A binder for this site on a Sporosarcina protein, the DnaJ homologue subfamily C member 28 conserved domain-containing protein, must satisfy two kinds of chemistry at once. Helices and loops present aromatic and aliphatic side chains that can be shielded from water, while the charges and backbone groups beside them need polar partners if they are buried. The binder here is a nanobody of 121 residues. All structures and changes in binding come from computational prediction, not laboratory measurement.

Target sequence: MENLKGFGKPLPKEYFSGDTFQHFQRIAKDAGYKPHWLKLQHEIFALVQKIDEDSLNEERAELEKRVETVNEKIAEHNKHCPPPMLKGRISLETLDRAKEIWK

Starting nanobody: DVQLQESGGGSVQAGGSLTLSCTASGLTSSPYVMGWYRQAPGKERELIATILNPRVIDYKDSVQGRFIITRDNTGDNTKSTVTLQMNRLKPEDTAVYYCNTANLDTFLQTWGQGTRVTVSS

Predicted starting complex, target first:
């Protein structure tokens, strides 16, 4: 037993990464479980899409208020998410990129 | 903090069986996936079996039908024991086997110290 490298010592703690990330997301999905930060990600994505859809028919001042509300949710998402899932704030000038990032 | 205690490794002839056990303590109210990885010399650590509950179990193709993972939760939600029954063992199953927990809320994983399994021809 003593002749094995690393035997008797736990491996370091680590966040999911790469292939393990997708595997554990699939397990959670199969169980019908969604973490709070992932619920927020989906909510943020939906709000970004809606702001983009409405951008032709609403005044900029109203759209900016909605963007600020989304950015408040982004701050909450970033408080709860694993570090690899941190994502940036949005603006009206970056909606196309935001739709890709928050998808 | 989660603590893992592994047992059950050893040496066996090809075609034989072994049972690995792992007890986790310090679990929170989050859902935890428990499972087993293995690492052969010179190879990358690979996921071989996971269990969240009896209805959510996954196996790597190379062990499906030969390995059986089960999980027993006591009335104490801070502890859980996972077992890996390994049947019809092959020399290519020789590896260090690591117990793993994965917190589905935080995505943090915790690893055991490893248990050596040697399968002789």

Numbering runs sequentially along each chain and follows no antibody scheme. At the start, the binder's third complementarity-determining region (CDR3) pairs its backbone with target Glu14 and Phe16, while CDR1 and CDR2 cover the target from His23 to Tyr33. Throughout, mutated residues belong to the binder, and the residues they touch belong to the target.

## Trial 1: Polar groups in CDR3

The mutations are Leu104→Ser, Asp105→Gln and Phe107→Tyr. Leu104 touches target Phe16, Ala28 and Tyr33, Asp105 hydrogen-bonds to Tyr33, and Phe107 lies among Phe16, Phe21, Trp37 and Pro82. Against the starting design, the variant loses on predicted affinity. It cannot be placed reliably, though hydroxyl groups at two nonpolar contacts may be costly to bury.

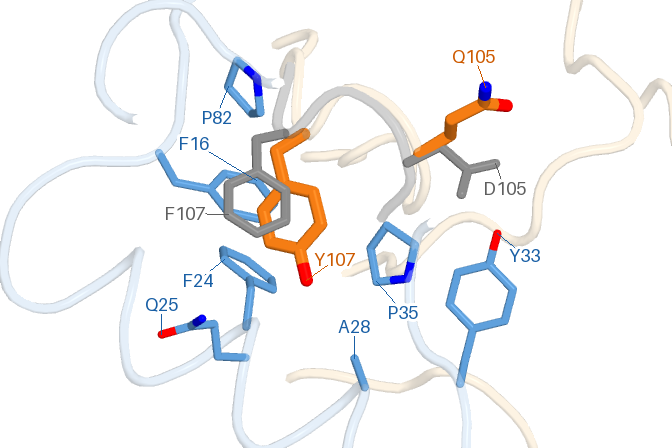
Phe107→Tyr and Asp105→Gln are overlaid on the earlier pose near target Phe16 and Tyr33, with old side chains gray, new ones orange and target residues blue. In every panel, a dashed line is a polar contact in that particular model; the discussion ignores those that don't recur across predictions.

## Trial 2: Rings and branched chains

Val56→Phe enlarges a CDR2 contact with target Ala31, and Phe107→Ile removes the ring beside Trp37. The variant looks, in the model, like a far better binder than the starting design, and both mutations are kept. Phe56 reaches Asp30 as well as Ala31. Ile107 retains the backbone bond to Phe16 and trades Phe21 for Tyr15 and Met85. Either may improve the fit, but their contributions cannot be separated.

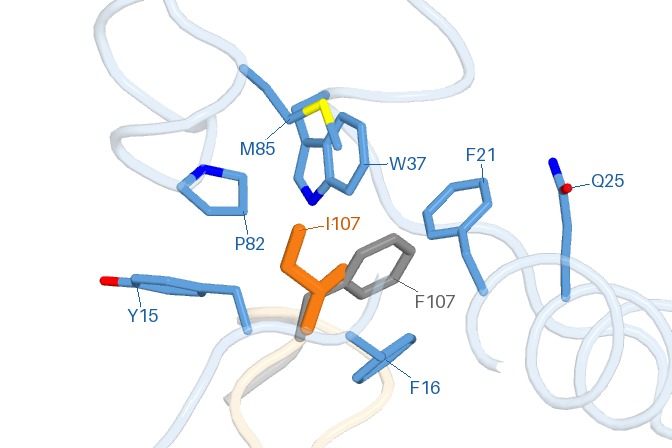
Phe107→Ile is shown among target Tyr15, Phe16, Trp37 and Met85.

## Trial 3: Nonpolar bulk in CDR3

Leu104→Phe, Thr106→Ile and Leu108→Phe come together. Leu104 now meets target Phe24, Ala28 and Tyr33, Thr106 grazes Tyr15 and Pro82, and Leu108 lies along Lys13, Glu14 and Tyr15. The mutations are predicted to leave the binder holding the target far less tightly. No dependable pose emerges, so crowding of the loop is only a conjecture.

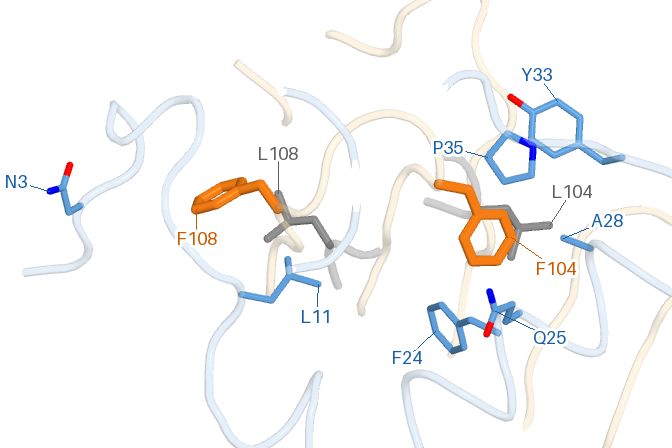
Leu104→Phe and Leu108→Phe appear with target Leu11, Phe24 and Tyr33.

## Trial 4: Moving a negative charge

Asp105→Tyr replaces the hydrogen-bond partner of target Tyr33, and Gln109→Asp shortens a residue resting against Glu14. Compared with the best design so far, the variant's computed binding is judged far worse. Tyr105 touches Tyr33 and Pro35 without the bond to Tyr33. Asp109 keeps only its backbone bond, and its carboxylate may repel Glu14.

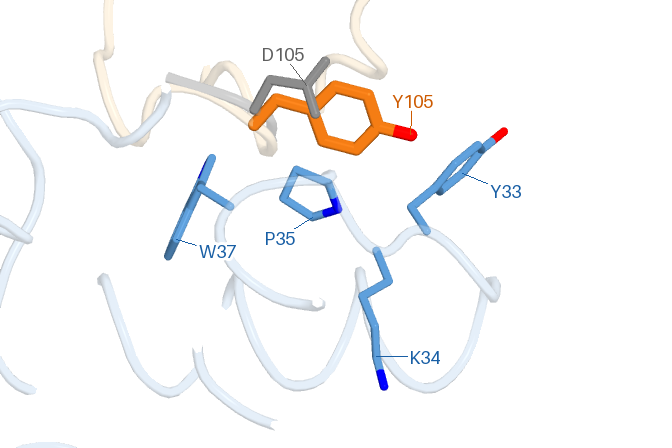
Asp105→Tyr is drawn beside target Tyr33, Pro35 and Trp37.

## Trial 5: An imidazole and an isomer

Asp105→His changes the partner of target Tyr33, while Ile107→Leu shifts a methyl branch within the pocket around Trp37. For predicted binding, the pair is strongly detrimental. His105 touches Pro35 and lets go of Tyr33, as does binder Leu104. Leu107 exchanges Tyr15 for Phe21. Losing hold of Tyr33 is a plausible cause, although the altered branching may also matter.

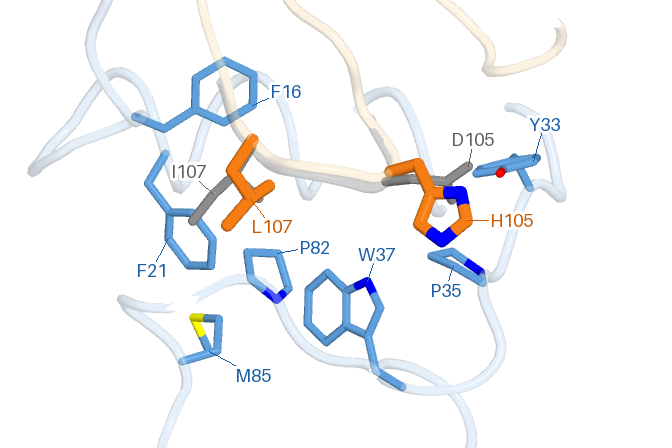
Ile107→Leu and Asp105→His are shown with target Phe21, Tyr33 and Trp37.

## Trial 6: Beside the target's charged loop

Gln109→Met alters the residue against target Glu14, and Thr110→Asp one that only brushes Lys13. Against the best design so far, the variant wins on predicted affinity, and both mutations are carried forward. Met109 preserves the backbone bond to Glu14 and extends to Phe16, Thr20 and Phe24, while Asp110 forms a salt bridge with Lys13. A flexible nonpolar chain and a complementary charge each seem suited to these neighbors.

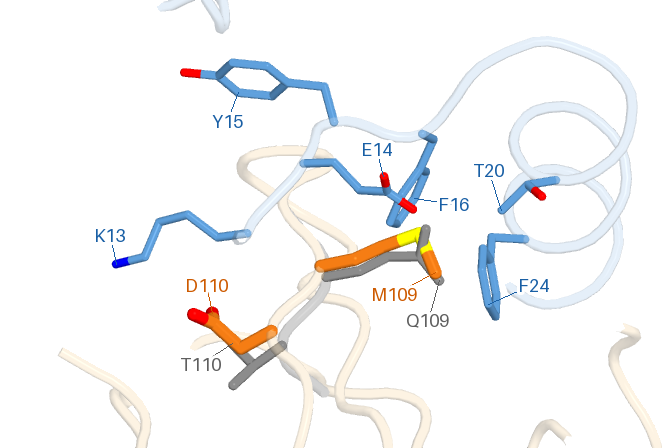
Gln109→Met and Thr110→Asp appear beside target Lys13, Glu14, Phe16 and Phe24.

## Trial 7: Small residues facing rings

The mutations are Pro31→Asn, Val33→Gly and Ala102→Thr. Binder Pro31 touches target Tyr33, binder Val33 meets Phe24 and Ile27, and Ala102 sits against Phe16 and Phe24. In prediction, this looks like a far worse binder than the best design so far. Its placement is uncertain, but removing a nonpolar side chain and adding polar groups probably suits this aromatic surface poorly.

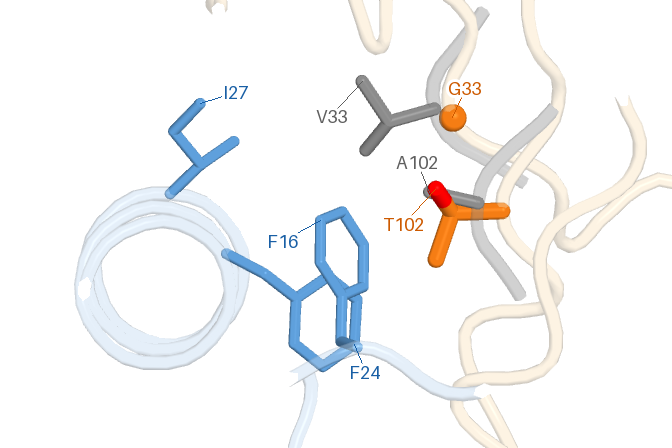
Ala102→Thr and Val33→Gly are drawn with target Phe16, Phe24 and Ile27.

## Trial 8: A shift toward positive charge

Asp58→Ser changes a contact with target His23, Leu104→Arg one with Phe16, Phe24, Ala28 and Tyr33, and Ile107→Leu the occupant of the Trp37 pocket. Together they are expected to leave the nanobody binding far less tightly. The model settles on no trustworthy arrangement. Burying arginine's charge among nonpolar groups is one likely penalty.

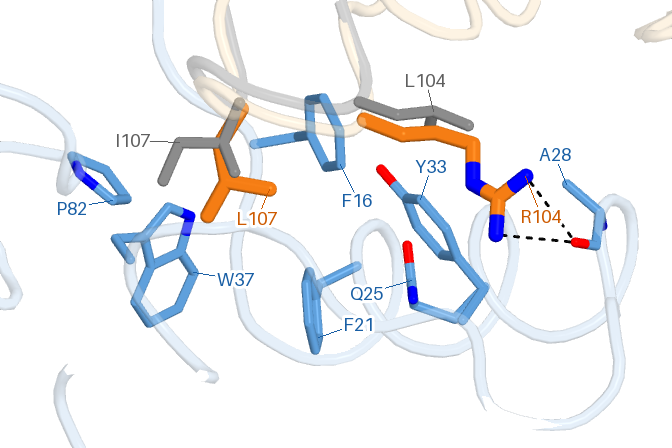
Ile107→Leu and Leu104→Arg are shown near target Phe16, Ala28, Tyr33 and Trp37.

## Trial 9: Two glutamates

Leu52→Glu puts a charge where leucine rests on target Ile27, and Asp105→Glu lengthens the partner of Tyr33. The variant's modelled binding is judged far worse than that of the best design so far. Glu105 keeps the hydrogen bonds, whereas Glu52 scarcely reaches Ile27. This points toward the charge at position 52, without clearing the longer acid at 105.

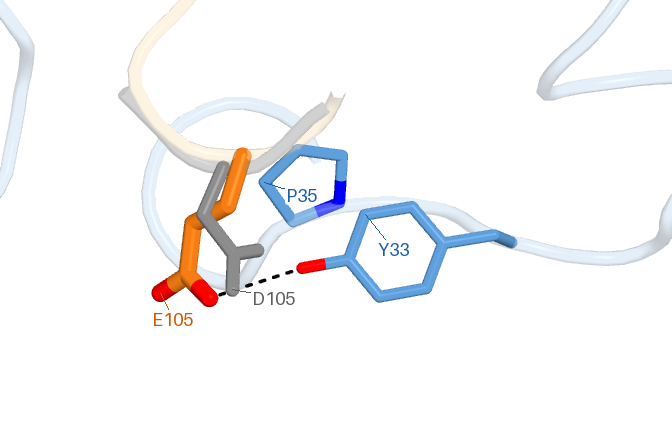
Asp105→Glu appears beside target Tyr33 and Pro35.

## Trial 10: Isoleucine and arginine in CDR3

Thr106→Ile changes a marginal contact with target Tyr15 and Pro82, and Met109→Arg replaces the chain spanning Glu14, Phe16, Thr20 and Phe24. For computed binding, the combination is highly detrimental. With no reliable structure, contacts cannot explain the loss.

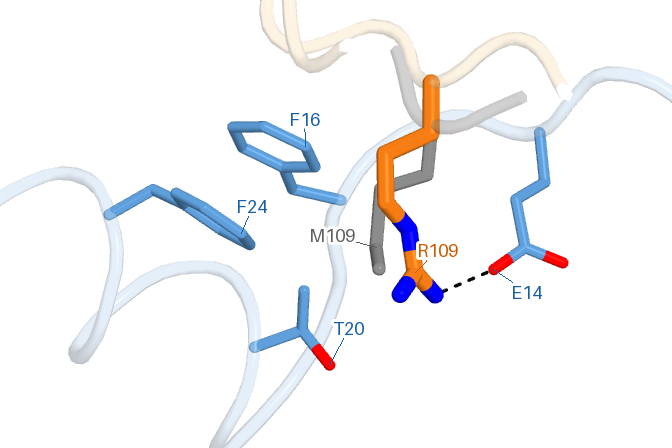
Met109→Arg is drawn with target Glu14, Phe16, Thr20 and Phe24.

## Trial 11: Rings along CDR3

Ala102→Tyr and Leu104→Phe enlarge two residues touching target Phe16 and Phe24, and Asp110→His replaces the partner of Lys13. Against the best design so far, the variant loses heavily on predicted affinity. Tyr102 retains its neighbors, Phe104 trades Phe16 and Ala28 for Ile27, and His110 touches Lys13 without a salt bridge. Binder Leu52 also leaves Ile27, so displacement by the rings may compound the lost charge pair.

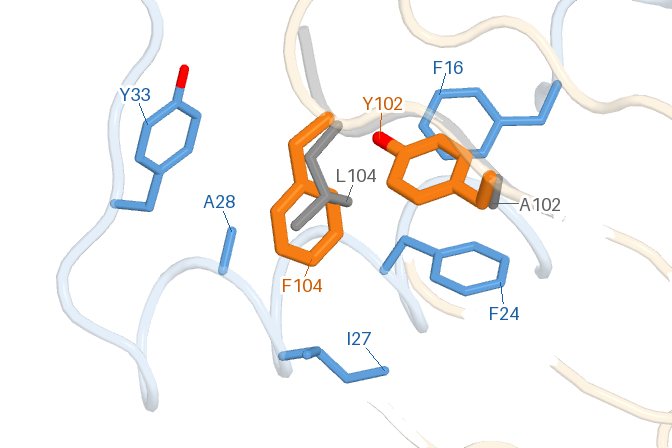
Leu104→Phe and Ala102→Tyr are shown against target Phe16, Phe24, Ile27 and Tyr33.

## Trial 12: Around target Tyr33

Pro31→Ser and Leu104→Tyr alter two residues that touch target Tyr33, the leucine also meeting Phe16, Phe24 and Ala28. The modelled variant looks like a much worse binder than the best design so far. Ser31 makes no lasting contact, and Tyr104 retains only Ala28 and Tyr33. Reduced nonpolar contact at either position could be responsible.

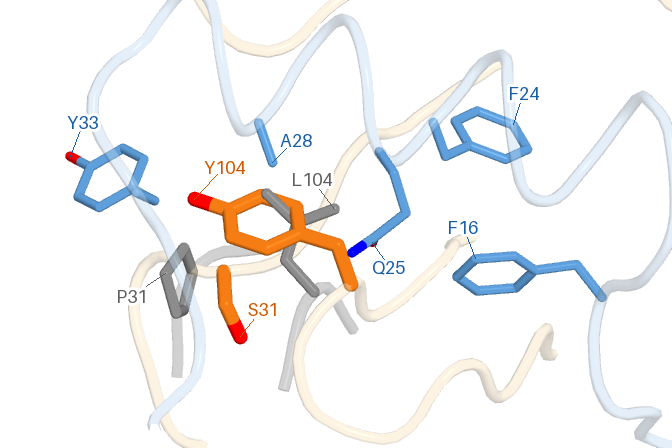
Leu104→Tyr and Pro31→Ser appear with target Phe24, Ala28 and Tyr33.

## Trial 13: Changes across CDR2 and CDR3

Phe56→Ile removes the ring over target Asp30 and Ala31, Asp105→Tyr the acid bonded to Tyr33, and Met109→Arg the chain reaching Thr20 and Phe24. The prediction is that they leave the nanobody binding far less tightly. Ile56 touches only Ala31, and Tyr105 lacks the bond to Tyr33. Arg109 gains a salt bridge with Glu14 but gives up Thr20 and Phe24. The new charge pair apparently cannot repay the combined losses.

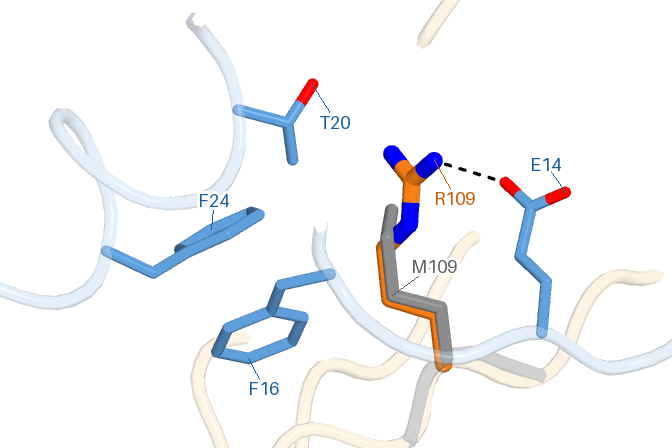
Met109→Arg is shown beside target Glu14, Phe16, Thr20 and Phe24.

## Trial 14: Revisiting positions 56 and 107

Phe56→Val and Ile107→Phe restore the starting residues, replacing the ring over target Asp30 and Ala31 and the branched chain in the Trp37 pocket. Set against the best design so far, predicted binding is judged worse. Val56 merely skims Ile27, and Phe107 gains Gln25 but loses Tyr15 and Pro84. The reversal agrees with trial 2 and suggests a poorer fit, again without separating the positions.

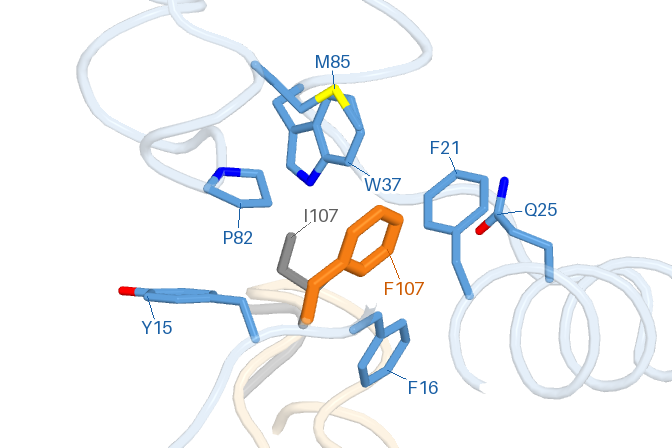
Ile107→Phe is drawn among target Tyr15, Phe21, Gln25 and Trp37.

## Trial 15: Lightly engaged loop residues

Asn103→Gly and Thr106→Ile change residues in only glancing contact, the first with target Phe16 and the second with Tyr15 and Pro82. For modelled binding, the pair is severely detrimental. The complex is too uncertain to yield contacts. The original residues may help to shape CDR3, which glycine's flexibility or the loss of threonine's hydroxyl could disturb.

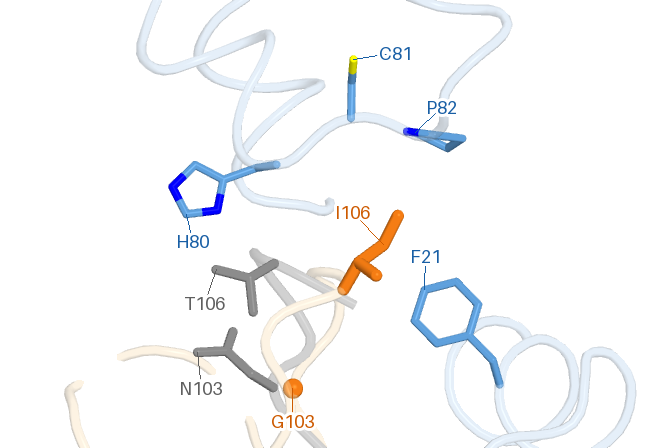
Thr106→Ile and Asn103→Gly appear near target Phe21, His80 and Pro82.

## Trial 16: Histidine and tryptophan

Thr50→His enlarges a residue at the fringe of target His23, Phe24 and Ile27, and Leu108→Trp one lying along Lys13, Glu14 and Tyr15. Against the best design so far, the variant loses by a wide margin on predicted affinity. No clear binding geometry results, and one or both rings may simply lack room.

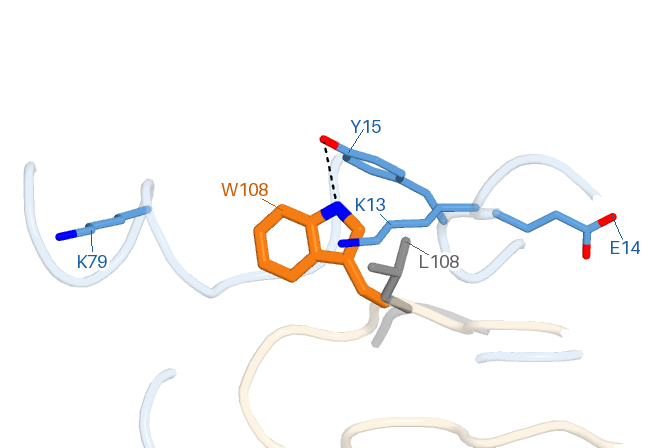
Leu108→Trp is shown with target Lys13, Glu14, Tyr15 and Lys79.

## Trial 17: Nonpolar changes in CDR1 and CDR2

Ser29→Pro changes a residue without a stable target contact. Val33→Leu enlarges one against target Phe24 and Ile27, and Leu52→Phe one against Ile27. The variant looks like a better binder in prediction than the best design so far, and all three mutations are kept.

Pro29 still has no regular partner, Leu33 keeps the same neighbors, and Phe52 moves to Ala31. Nearby, binder Leu47 shifts from target His23 to Phe24, binder Thr50 settles against Ile27, and binder Asp58 hydrogen-bonds to His23, although binder Leu104 loses Phe16 and Phe24. The gain may reflect better seating along the target helix, or stiffening of CDR1 by proline.

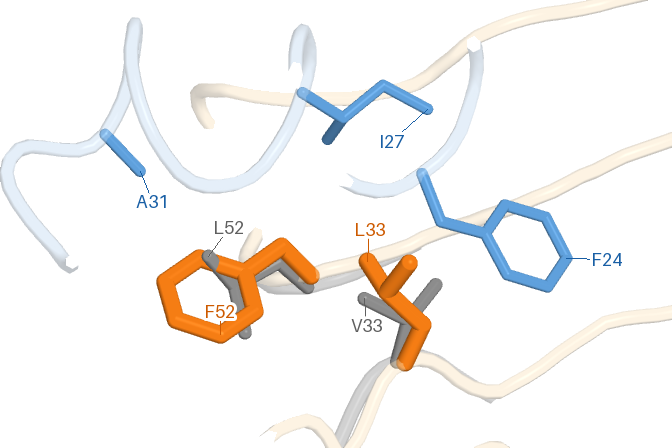
Val33→Leu and Leu52→Phe are drawn against target Phe24, Ile27 and Ala31.

## Trial 18: Serine, leucine and histidine

Phe56→Ser removes the ring over target Asp30 and Ala31, Ile107→Leu alters the branching beside Trp37, and Leu108→His replaces a contact with Tyr15. These mutations are predicted to leave the binder attached far less tightly. The pose is unresolved, but making two nonpolar contact residues polar is a plausible cause.

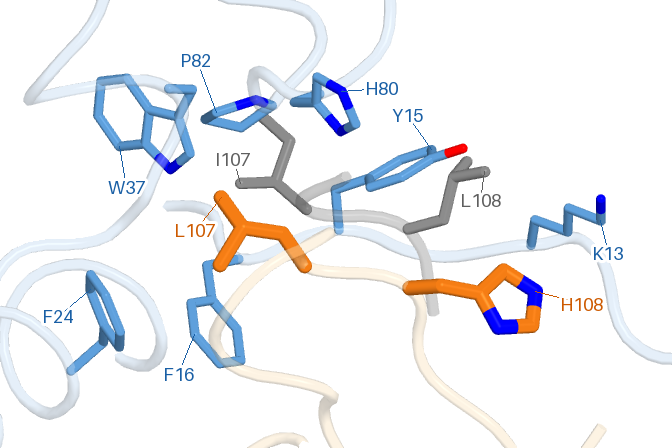
Ile107→Leu and Leu108→His appear with target Tyr15, Phe16, Trp37 and Pro82.

## What the target asks of a binder

The best design overall comes from trial 17 and is predicted to bind far better than the start, with a confidently modelled interface. It carries Ser29→Pro, Val33→Leu, Leu52→Phe, Val56→Phe, Phe107→Ile, Gln109→Met and Thr110→Asp.

Final nanobody: DVQLQESGGGSVQAGGSLTLSCTASGLTPSPYLMGWYRQAPGKERELIATIFNPRFIDYKDSVQGRFIITRDNTGDNTKSTVTLQMNRLKPEDTAVYYCNTANLDTILMDWGQGTRVTVSS

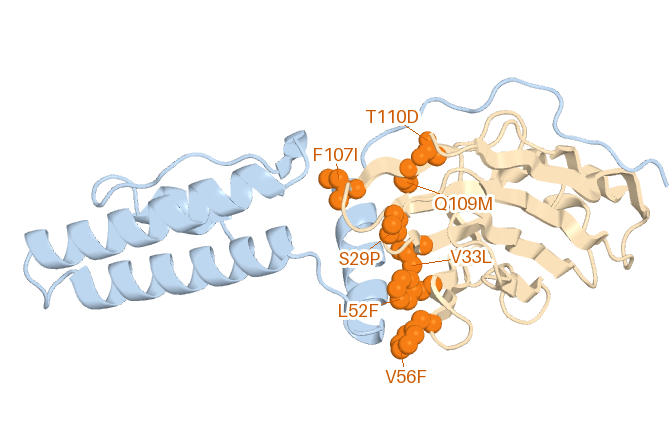
The final complex shows the target in pale blue and the binder in pale orange, with side chains that differ from the start as orange spheres.

Because every trial combines mutations, preferences at single positions remain inferences. The predictions favor a CDR3 whose backbone pairs with target Phe16 and Glu14 through positions 107 and 109. Its preferred side chains are a branched isoleucine at 107 in the Trp37 pocket, a flexible methionine at 109 against Phe16, a small alanine at 102, and leucines at 104 and 108. Aspartates supply the polar recognition, with 105 hydrogen-bonded to target Tyr33 and 110 paired with Lys13. Along and just beyond the target helix, the predictions favor nonpolar cover from binder Pro31, Leu33, Phe52 and Phe56, with binder Asp58 bonded to target His23.

They disfavor combinations that put polar or charged groups at these nonpolar contacts, replace Asp105, or add rings to CDR3. Even the lightly engaged binder Thr106 seems best retained, since every variant with isoleucine there lacks a reliable pose. In these models, added aromatic bulk suits positions 52 and 56 of CDR2, while the target's own aromatic cluster is best met by aliphatic side chains.